Reshaping a minibinder against a Bacteroidota pyrimidine deaminase

The starting design is a 67-residue minibinder that rests its second and third helices against a pyrimidine deaminase from Bacteroidota.

Target sequence: MGILKAQVAISLDGFIARKDGEIDWITKEVKESISKVYSSAETLISGTNTYNFIFERWGGWPYKSKKTFVAANTPINTIQEEYLSFITDNPFDVIQGLKKEMESDLVVIGGGKLITSLINTELLDELTIYTIPIMLGEGIPFIGRTIGSEWKILGNQLIGSNVMSIIYRYKEYQSN

Starting binder sequence: GEEEEEEAIAEVDELKNKLATAEREGADPEYIRELENELDYLVAFYFFEFDSDEDFRKKIFAILDRR

Computed backbone of the complex, before any changes:
């Protein structure tokens, strides 16, 4: 059974991007750390918004060596590729089934809306937060409304000289 | 800058060629997987670093689409 993992870089005041979506404030070391997790993953989970954003900006999907499942609640422009599967019906039930099927961990590639939904459906097992010590003052917030839940710290690391990384595990996970 | 982007393009190009050679020659599957993972790392990192540069994005994607 695979662990469903997400990563997010946040400002000290809780934003994941500037209002226009810019991430210029995220340090090189954090980008390196996130990229290593993506590169070591066998399976990616994406939301519709992230898929459309990447496809539009790059002209296609770049992670061709990985199995990517796109959680899409409505029909979207799809392409037929072995590395892409589009889940248009009951996406969170399908994601739950993937966790049971997969031997390797599943990595979320996507923003706050998908992460919020995965928390609210109790599917997200692990959340790594990189706190960059900057106040952005405004921006795109990390998370929307969630159900209440408890998490435990699995580990922490100082990235570079100035960014704290904390790995949180969902507490209900260990009740198996 | 432009010099850093040109170096990144060259790095991705070299790795893509190395992967293509390894696949064509039937190299060890684990070695091929290591090359694939390294390529994915570079692509993910450079998407973060140079996402705002449309010309860079087009050049990288053209390399990735090669057979």
């Amino acid at each position: 059974m695979g662990i469903l993992k997400a990563q997010v870089a946040i400002s000290l005041d809780g934003f994941i991007a500037r209002k226009d979506g810019e991430i210029d404030w995220i340090t090189k070391e954090v980008k390196e750390s996130i990229s290593k997790v993506y590169s070591s993953a066998e399976t990616l989970i994406s939301g519709t918004n992230t898929y459309n954003f990447i496809f539009e900006r790059w002209g296609g999907w770049p992670y061709k060596s990985k199995k990517t499942f796109v959680a899409a609640n409505t029909p979207i422009n799809t392409i037929q590729e072995e590395y892409l599967s589009f889940i248009t019906d009951n996406p969170f039930d399908v994601i739950q089934g993937l966790k049971k099927e997969m031997e390797s961990d599943l990595v979320v590639i996507g923003g706050g809306k998908l992460i919020t939904s995965l928390i609210n459906t109790e599917l997200l097992d692990e959340l790594t937060i990189y706190t960059i010590p900057i106040m952005l003052g405004e921006g795109i917030p990390f998370i929307g409304r969630t159900i209440g839940s408890e998490w435990k710290i699995l580990g922490n690391q100082l990235i570079g000289s100035n960014v704290m990384s904390i790995i949180y595990r969902y507490k209900e996970y260990q009740s198996n | 800058g432009e010099e850093e982007e040109e170096e990144a393009i060259a790095e991705v190009d070299e790795l893509k060629n190395k992967l293509a050679t390894a696949e064509r020659e039937g190299a060890d599957p684990e070695y091929i997987r290591e090359l694939e993972n390294e390529l994915d790392y570079l692509v993910a990192f450079y998407f973060f670093e140079f996402d705002s540069d449309e010309d860079f994005r087009k050049k990288i994607f053209a390399i990735l689409d090669r057979r």

The binder's second helix lies along the target helix bearing Lys31, Ser35 and Ser39, while its third helix covers target Arg57, Trp58 and the loop that follows. All structures and binding effects here are model predictions, and experiments might show otherwise. Each round alters the parent sequence, meaning the best binder so far.

Round 1 makes Phe45His/Arg57Gln. Binder Phe45, in the second helix, lies against target Lys28, Lys31 and Glu32. Binder Arg57, in the third, touches target Trp58 and hydrogen-bonds to the backbone of the target's own Arg57. The variant is predicted to engage the target less strongly than the parent sequence. It has no reliable pose, and neither change can be blamed alone.

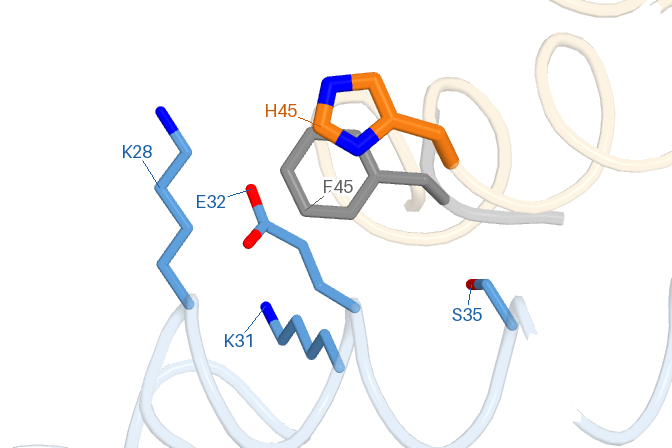
Phe45His beside target Lys28, Lys31, Glu32 and Ser35, with the old side chain gray, the new one orange and target residues blue. Only one of the repeated predictions is pictured each time, with dashes for its possible hydrogen bonds; the text goes by what most predictions agree on, which may be fewer bonds.

Round 2 tries Tyr41Glu/Phe47Leu in the second helix, where Tyr41 meets target Glu32, Ser35 and Lys36, and Phe47 meets target Trp58 and Pro62. The computed verdict is detrimental. The variant's placement is uncertain, but losing two aromatic rings may cost packing surface.

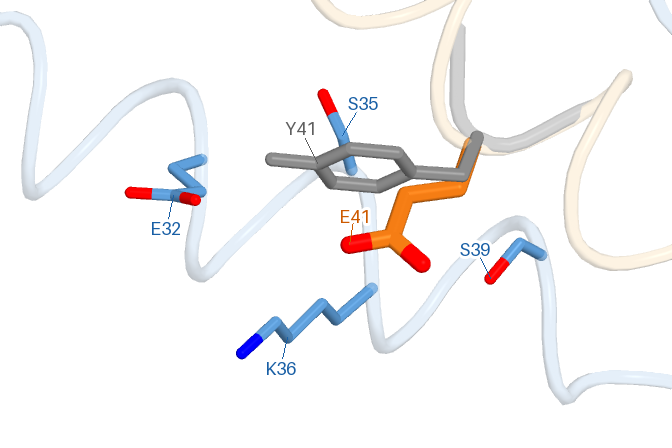
Tyr41Glu near target Glu32, Ser35, Lys36 and Ser39.

Round 3 brings Ser52Tyr/Leu64Gln. Binder Ser52, in a loop, grazes target Arg57, and Leu64, in the third helix, rests on target Pro62. This binder is a far weaker predicted hit than the parent sequence. No dependable pose emerges; either added bulk in the loop or a polar group against the proline could be responsible.

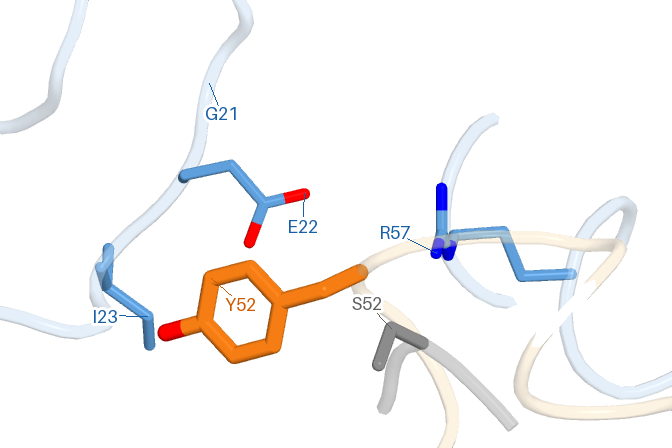
Ser52Tyr overlaid on the parent's pose, near target Glu22, Ile23 and Arg57.

Round 4 tests Tyr41Lys/Phe47Leu, again replacing the rings that face target Lys36 and Trp58. The variant is expected to engage far less strongly than the parent sequence, and its contacts are unresolved. With Leu47 present, neither charge at position 41 is favored, though the shared leucine may itself be part of the cost.

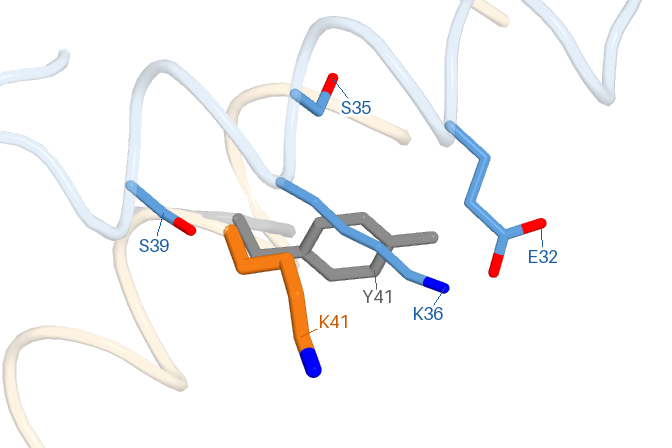
Tyr41Lys near target Glu32, Ser35, Lys36 and Ser39.

Round 5 makes Arg57Lys alone, at the binder residue that bonds to the backbone of target Arg57. The modelled effect is detrimental. Although no firm pose is available, lysine keeps the charge, which suggests that arginine's reach or its flat, hydrogen-bonding guanidinium group matters.

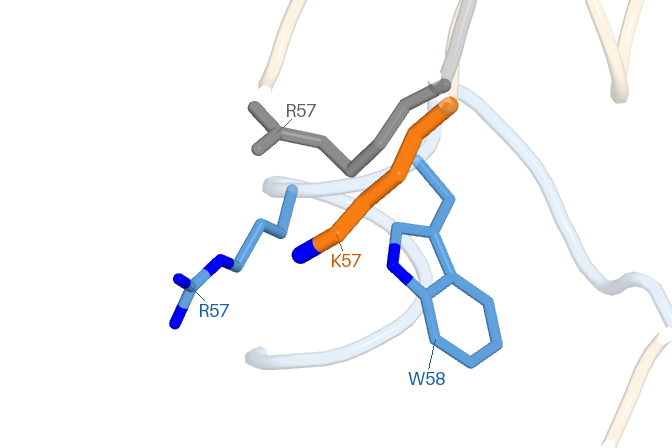
Binder Arg57Lys beside target Arg57 and Trp58.

Round 6 introduces Asp40Ala/Phe61Trp. Binder Asp40, in the second helix, touches target Ser39, hydrogen-bonds to Ser65 and forms a salt bridge with Lys66. Binder Phe61, in the third, covers target Gly59 and Gly60. The result is a stronger predicted hit and becomes the parent sequence. Ala40 keeps only the Ser39 contact, while the new tryptophan spreads over target Trp58 through Pro62 and reaches Lys64. Glycines leave backbone exposed for a broad ring to lie on, which may explain the gain, but the changes are not tested separately.

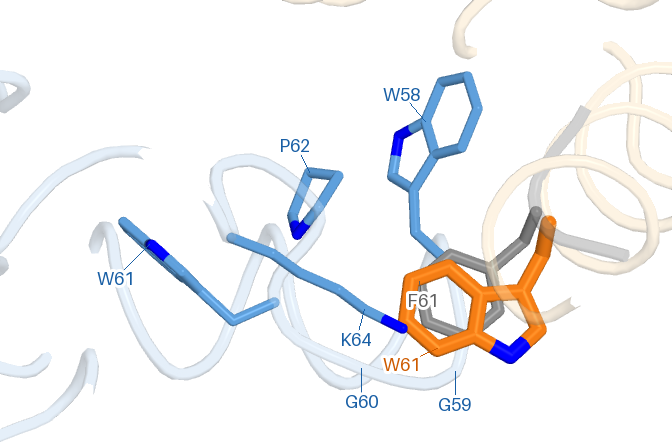
Binder Phe61Trp with target Trp58, Gly59, Gly60, Trp61, Pro62 and Lys64.

Round 7 combines Tyr41Phe/Phe45Ile, at two binder rings that together line the target from Lys28 to Lys36. The variant is predicted to engage less strongly than the parent sequence. Without a trustworthy pose, the missing hydroxyl and the branched shape of isoleucine both remain possible causes.

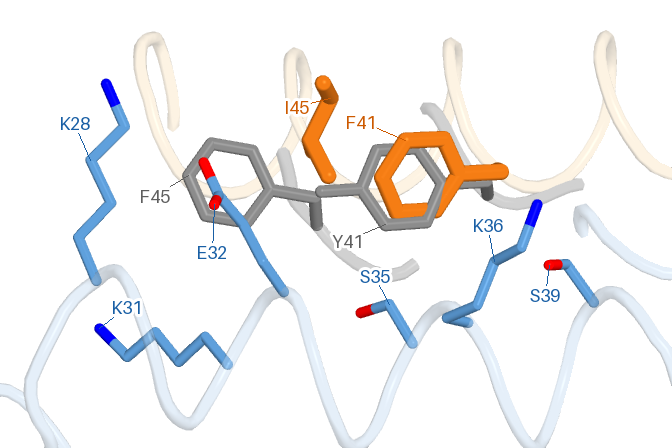
Tyr41Phe/Phe45Ile along target Lys28, Lys31, Glu32, Ser35 and Lys36.

Round 8 makes Phe48Glu in the second helix, where the ring nestles among target Ile23, Lys31, Ile34 and Tyr38. The computed verdict is strongly detrimental. The variant cannot be placed with confidence, but a carboxylate would probably be costly to bury in this largely nonpolar patch.

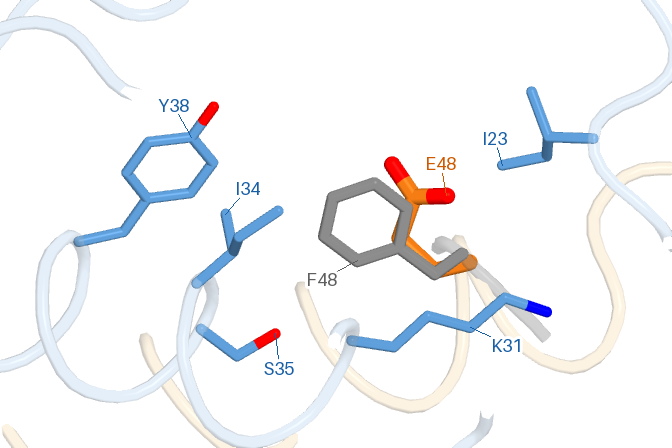
Phe48Glu overlaid on the parent's pose, among target Ile23, Lys31, Ile34 and Tyr38.

Round 9 tries Ala44Pro, at a small second-helix residue tucked against target Ser35, Tyr38 and Tyr63. This binder is modelled as a far weaker hit than the parent sequence, with no settled pose. Proline lacks the backbone hydrogen-bond donor that helices use, so it may distort the fit of this parent.

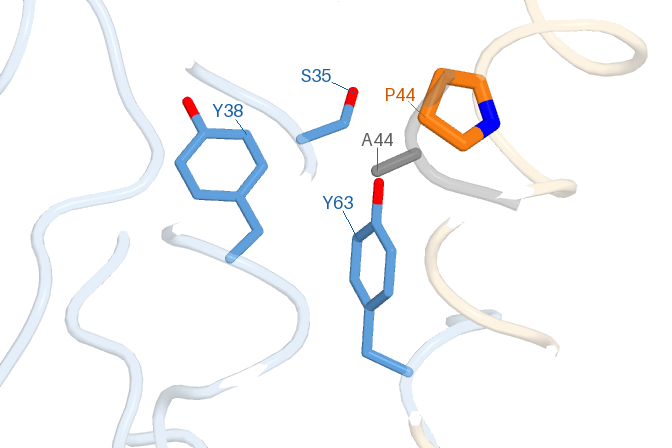
Ala44Pro overlaid on the parent's pose, near target Ser35, Tyr38 and Tyr63.

Round 10 tests Asp51Ser in a binder loop. The aspartate touches target Phe53, pairs with target Arg57 and hydrogen-bonds to target Trp58. The variant is predicted to engage more strongly than the parent sequence and replaces it. Ser51 makes a backbone hydrogen bond with target Arg57, while binder Val43 gains contact with target Trp58 and binder Phe47 with target Arg57. A smaller, neutral residue may let its neighbors settle closer, outweighing the lost salt bridge.

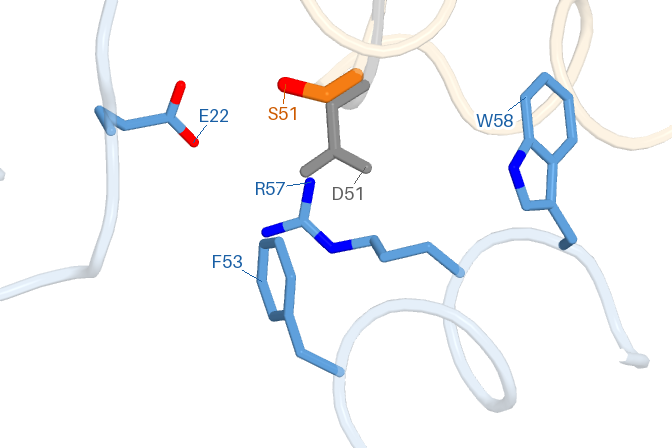
Asp51Ser near target Glu22, Phe53, Arg57 and Trp58.

Round 11 makes Phe48Ile. Binder Phe48 still sits among target Ile23, Ile34 and Tyr38, and has a backbone hydrogen bond with target Lys31. The modelled effect is strongly detrimental. No reliable contacts emerge, but hydrophobicity alone seems insufficient here, perhaps because isoleucine cannot reach as far in this arrangement.

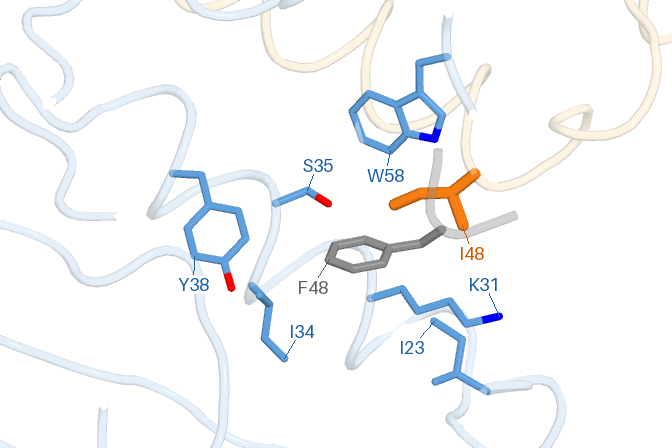
Phe48Ile among target Ile23, Lys31, Ile34, Tyr38 and Trp58.

Round 12 pairs Gly1Ser/Arg57Lys. Binder Gly1 has no lasting target contact, while binder Arg57 still meets target Arg57 and Trp58. The pair gives a far weaker predicted hit than the parent sequence. Its placement is unclear, but round 5 makes the lysine the likelier cause.

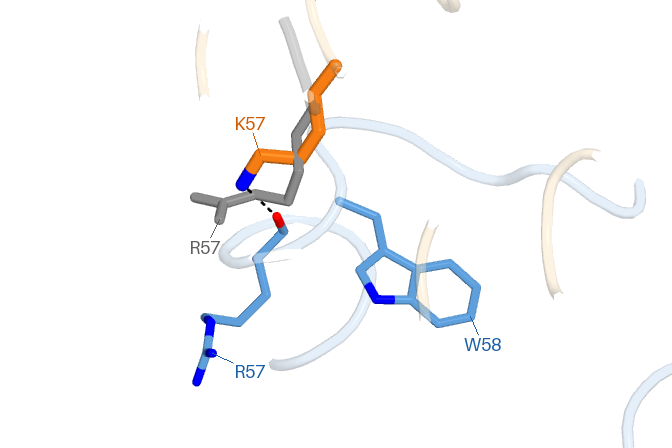
Binder Arg57Lys next to target Arg57 and Trp58.

Round 13 introduces Phe45Leu/Arg67Gln. Binder Phe45 leans on target Lys28, Lys31 and Glu32, whereas the binder's terminal Arg67 has no consistent partner. The variant is expected to engage more strongly and becomes the parent sequence. Leu45 gives up target Lys28 but retains Lys31, Glu32 and a backbone hydrogen bond with Ser35, and binder Gln67 remains free. Leucine suits a helix, but these contacts do not explain the gain.

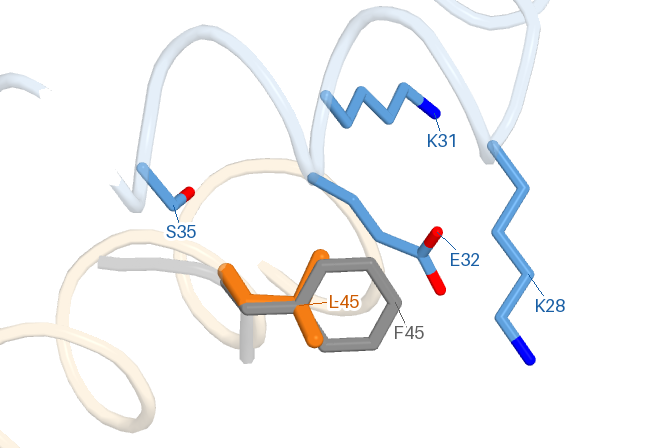
Phe45Leu beside target Lys28, Lys31, Glu32 and Ser35.

Round 14 makes Arg57Asp/Ile60Asp, at two third-helix residues that both touch target Trp58. The computed verdict is strongly detrimental, and no clear pose results. Short, charged aspartates probably cover the tryptophan poorly, and neither side chain can donate arginine's hydrogen bond.

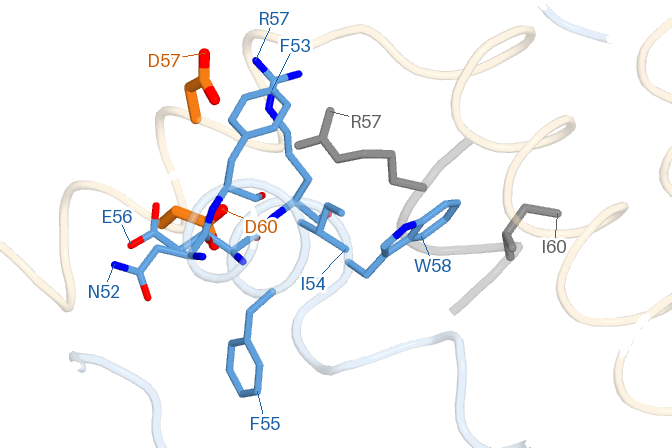
Binder Arg57Asp/Ile60Asp overlaid on the parent's pose, beside target Asn52 through Trp58.

Round 15 tries Phe48Tyr/Glu49Ile in the second helix. Phe48 occupies the patch around target Ile34 and Tyr38, and Glu49 forms a salt bridge with target Lys31. This binder is a far weaker predicted hit than the parent sequence. Tyr48 keeps target Ile23 and Lys31 but loses Ile34 and Tyr38, and Ile49 trades the salt bridge for contact with target Lys28. Binder Ala40 and Val43 lose contacts, although binder Ala44 and Trp61 make new ones with target Trp58. An awkward hydroxyl, the missing charge pair or both may be at fault.

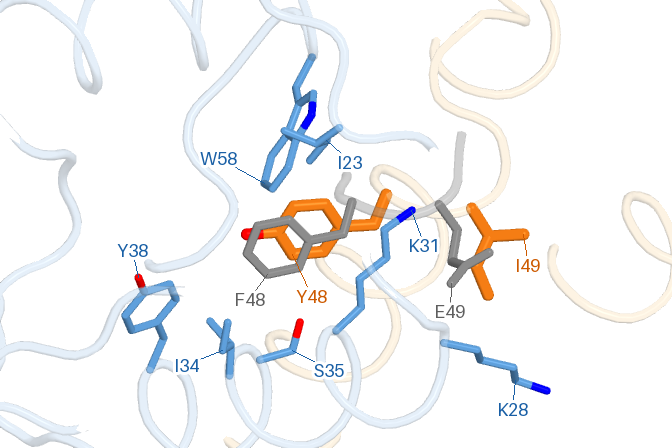
Phe48Tyr/Glu49Ile with target Ile23, Lys28, Lys31, Ile34 and Tyr38.

Round 16 combines Ala27Ser/Ala44Pro. Binder Ala27 lies in a loop with no regular target contact, and Ala44 faces target Ser35, Tyr38 and Tyr63. The variant is predicted to engage more strongly and becomes the parent sequence. Ser27 stays unengaged, while Pro44 meets target Trp58, Pro62 and Tyr63. Binder Phe48 gains target Trp58, binder Val43 loses target Trp58 and Tyr63, and the backbone hydrogen bond with target Ser35 passes from binder Leu45 to Tyr41. The helix appears to reseat. The contrast with round 9 may reflect Ser27 or the changes adopted in between.

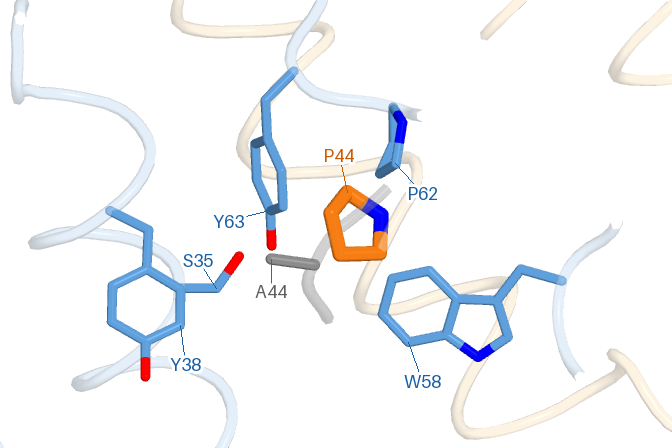
Ala44Pro among target Ser35, Tyr38, Trp58, Pro62 and Tyr63.

Round 17 makes Phe48Ile, with the ring now touching target Ile23, Lys31 and Trp58. The computed verdict is beneficial, and the change joins the parent sequence. Ile48 contacts target Lys31 and Trp58, and binder Arg57 regains its hydrogen bond to the target backbone. Unlike in round 11, the ring has already left target Ile34 and Tyr38, so a compact side chain may now fit better.

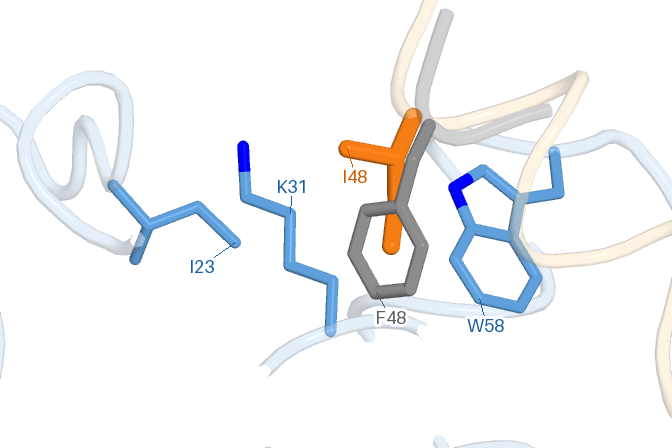
Phe48Ile beside target Ile23, Lys31 and Trp58.

Round 18 tests Arg57Phe, replacing the binder arginine that rests on target Trp58 and bonds to the backbone of target Arg57. This is a far weaker predicted hit than the parent sequence, which is retained. No convincing pose is found, but the result suggests that a flat ring cannot substitute for the hydrogen bond.

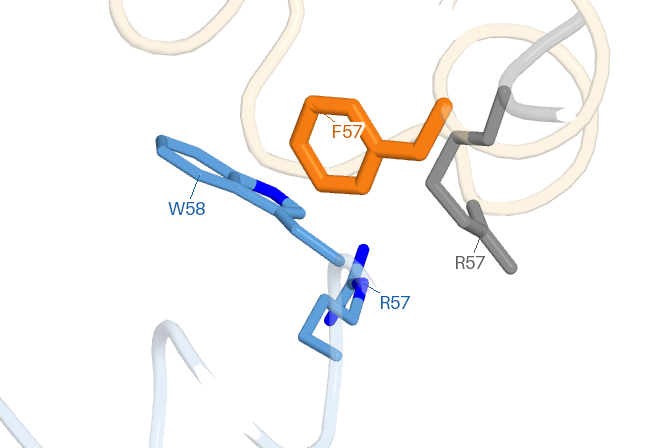
Binder Arg57Phe beside target Arg57 and Trp58.

The best design overall comes from round 17 and carries Ala27Ser/Asp40Ala/Ala44Pro/Phe45Leu/Phe48Ile/Asp51Ser/Phe61Trp/Arg67Gln. It is predicted to bind far better than the starting design, with a confidently modelled interface.

Final binder sequence: GEEEEEEAIAEVDELKNKLATAEREGSDPEYIRELENELAYLVPLYFIEFSSDEDFRKKIWAILDRQ

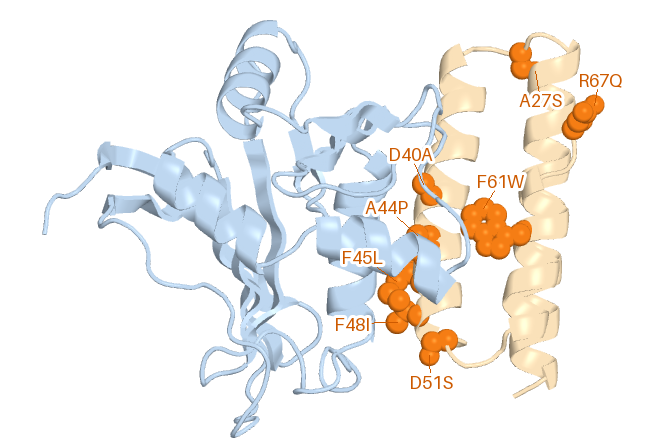
The whole final complex, with the target pale blue, the binder pale orange and side chains that differ from the start as orange spheres.

The predictions favor a binder that surrounds target Trp58 and covers the loop after it. Binder Pro44, Phe47 and Ile48 supply nonpolar packing there, and binder Trp61, adopted together with Ala40, lays a broad ring over the target's glycines. Binder position 57 favors arginine, apparently for its hydrogen bond to the target backbone, and every variant replacing it fares worse. Binder Asp65 adds a salt bridge to target Lys64, though its value is untested.

Along the target helix, the predictions favor binder Tyr41 and Leu45 against target Glu32 and Ser35, although both positions are varied only alongside other changes. In the binder loop, serine is preferred to aspartate at position 51.

The changes to avoid are a negative charge at binder position 48 and, on the less direct evidence of paired changes, tyrosine at 48, charges at 41 or 60, leucine at 47 and a polar residue at 64. Positions 44 and 48 depend on their surroundings. Proline at 44 is favored only in the later sequence, and position 48 calls for phenylalanine while it reaches target Ile34 and Tyr38, but isoleucine once it faces target Trp58.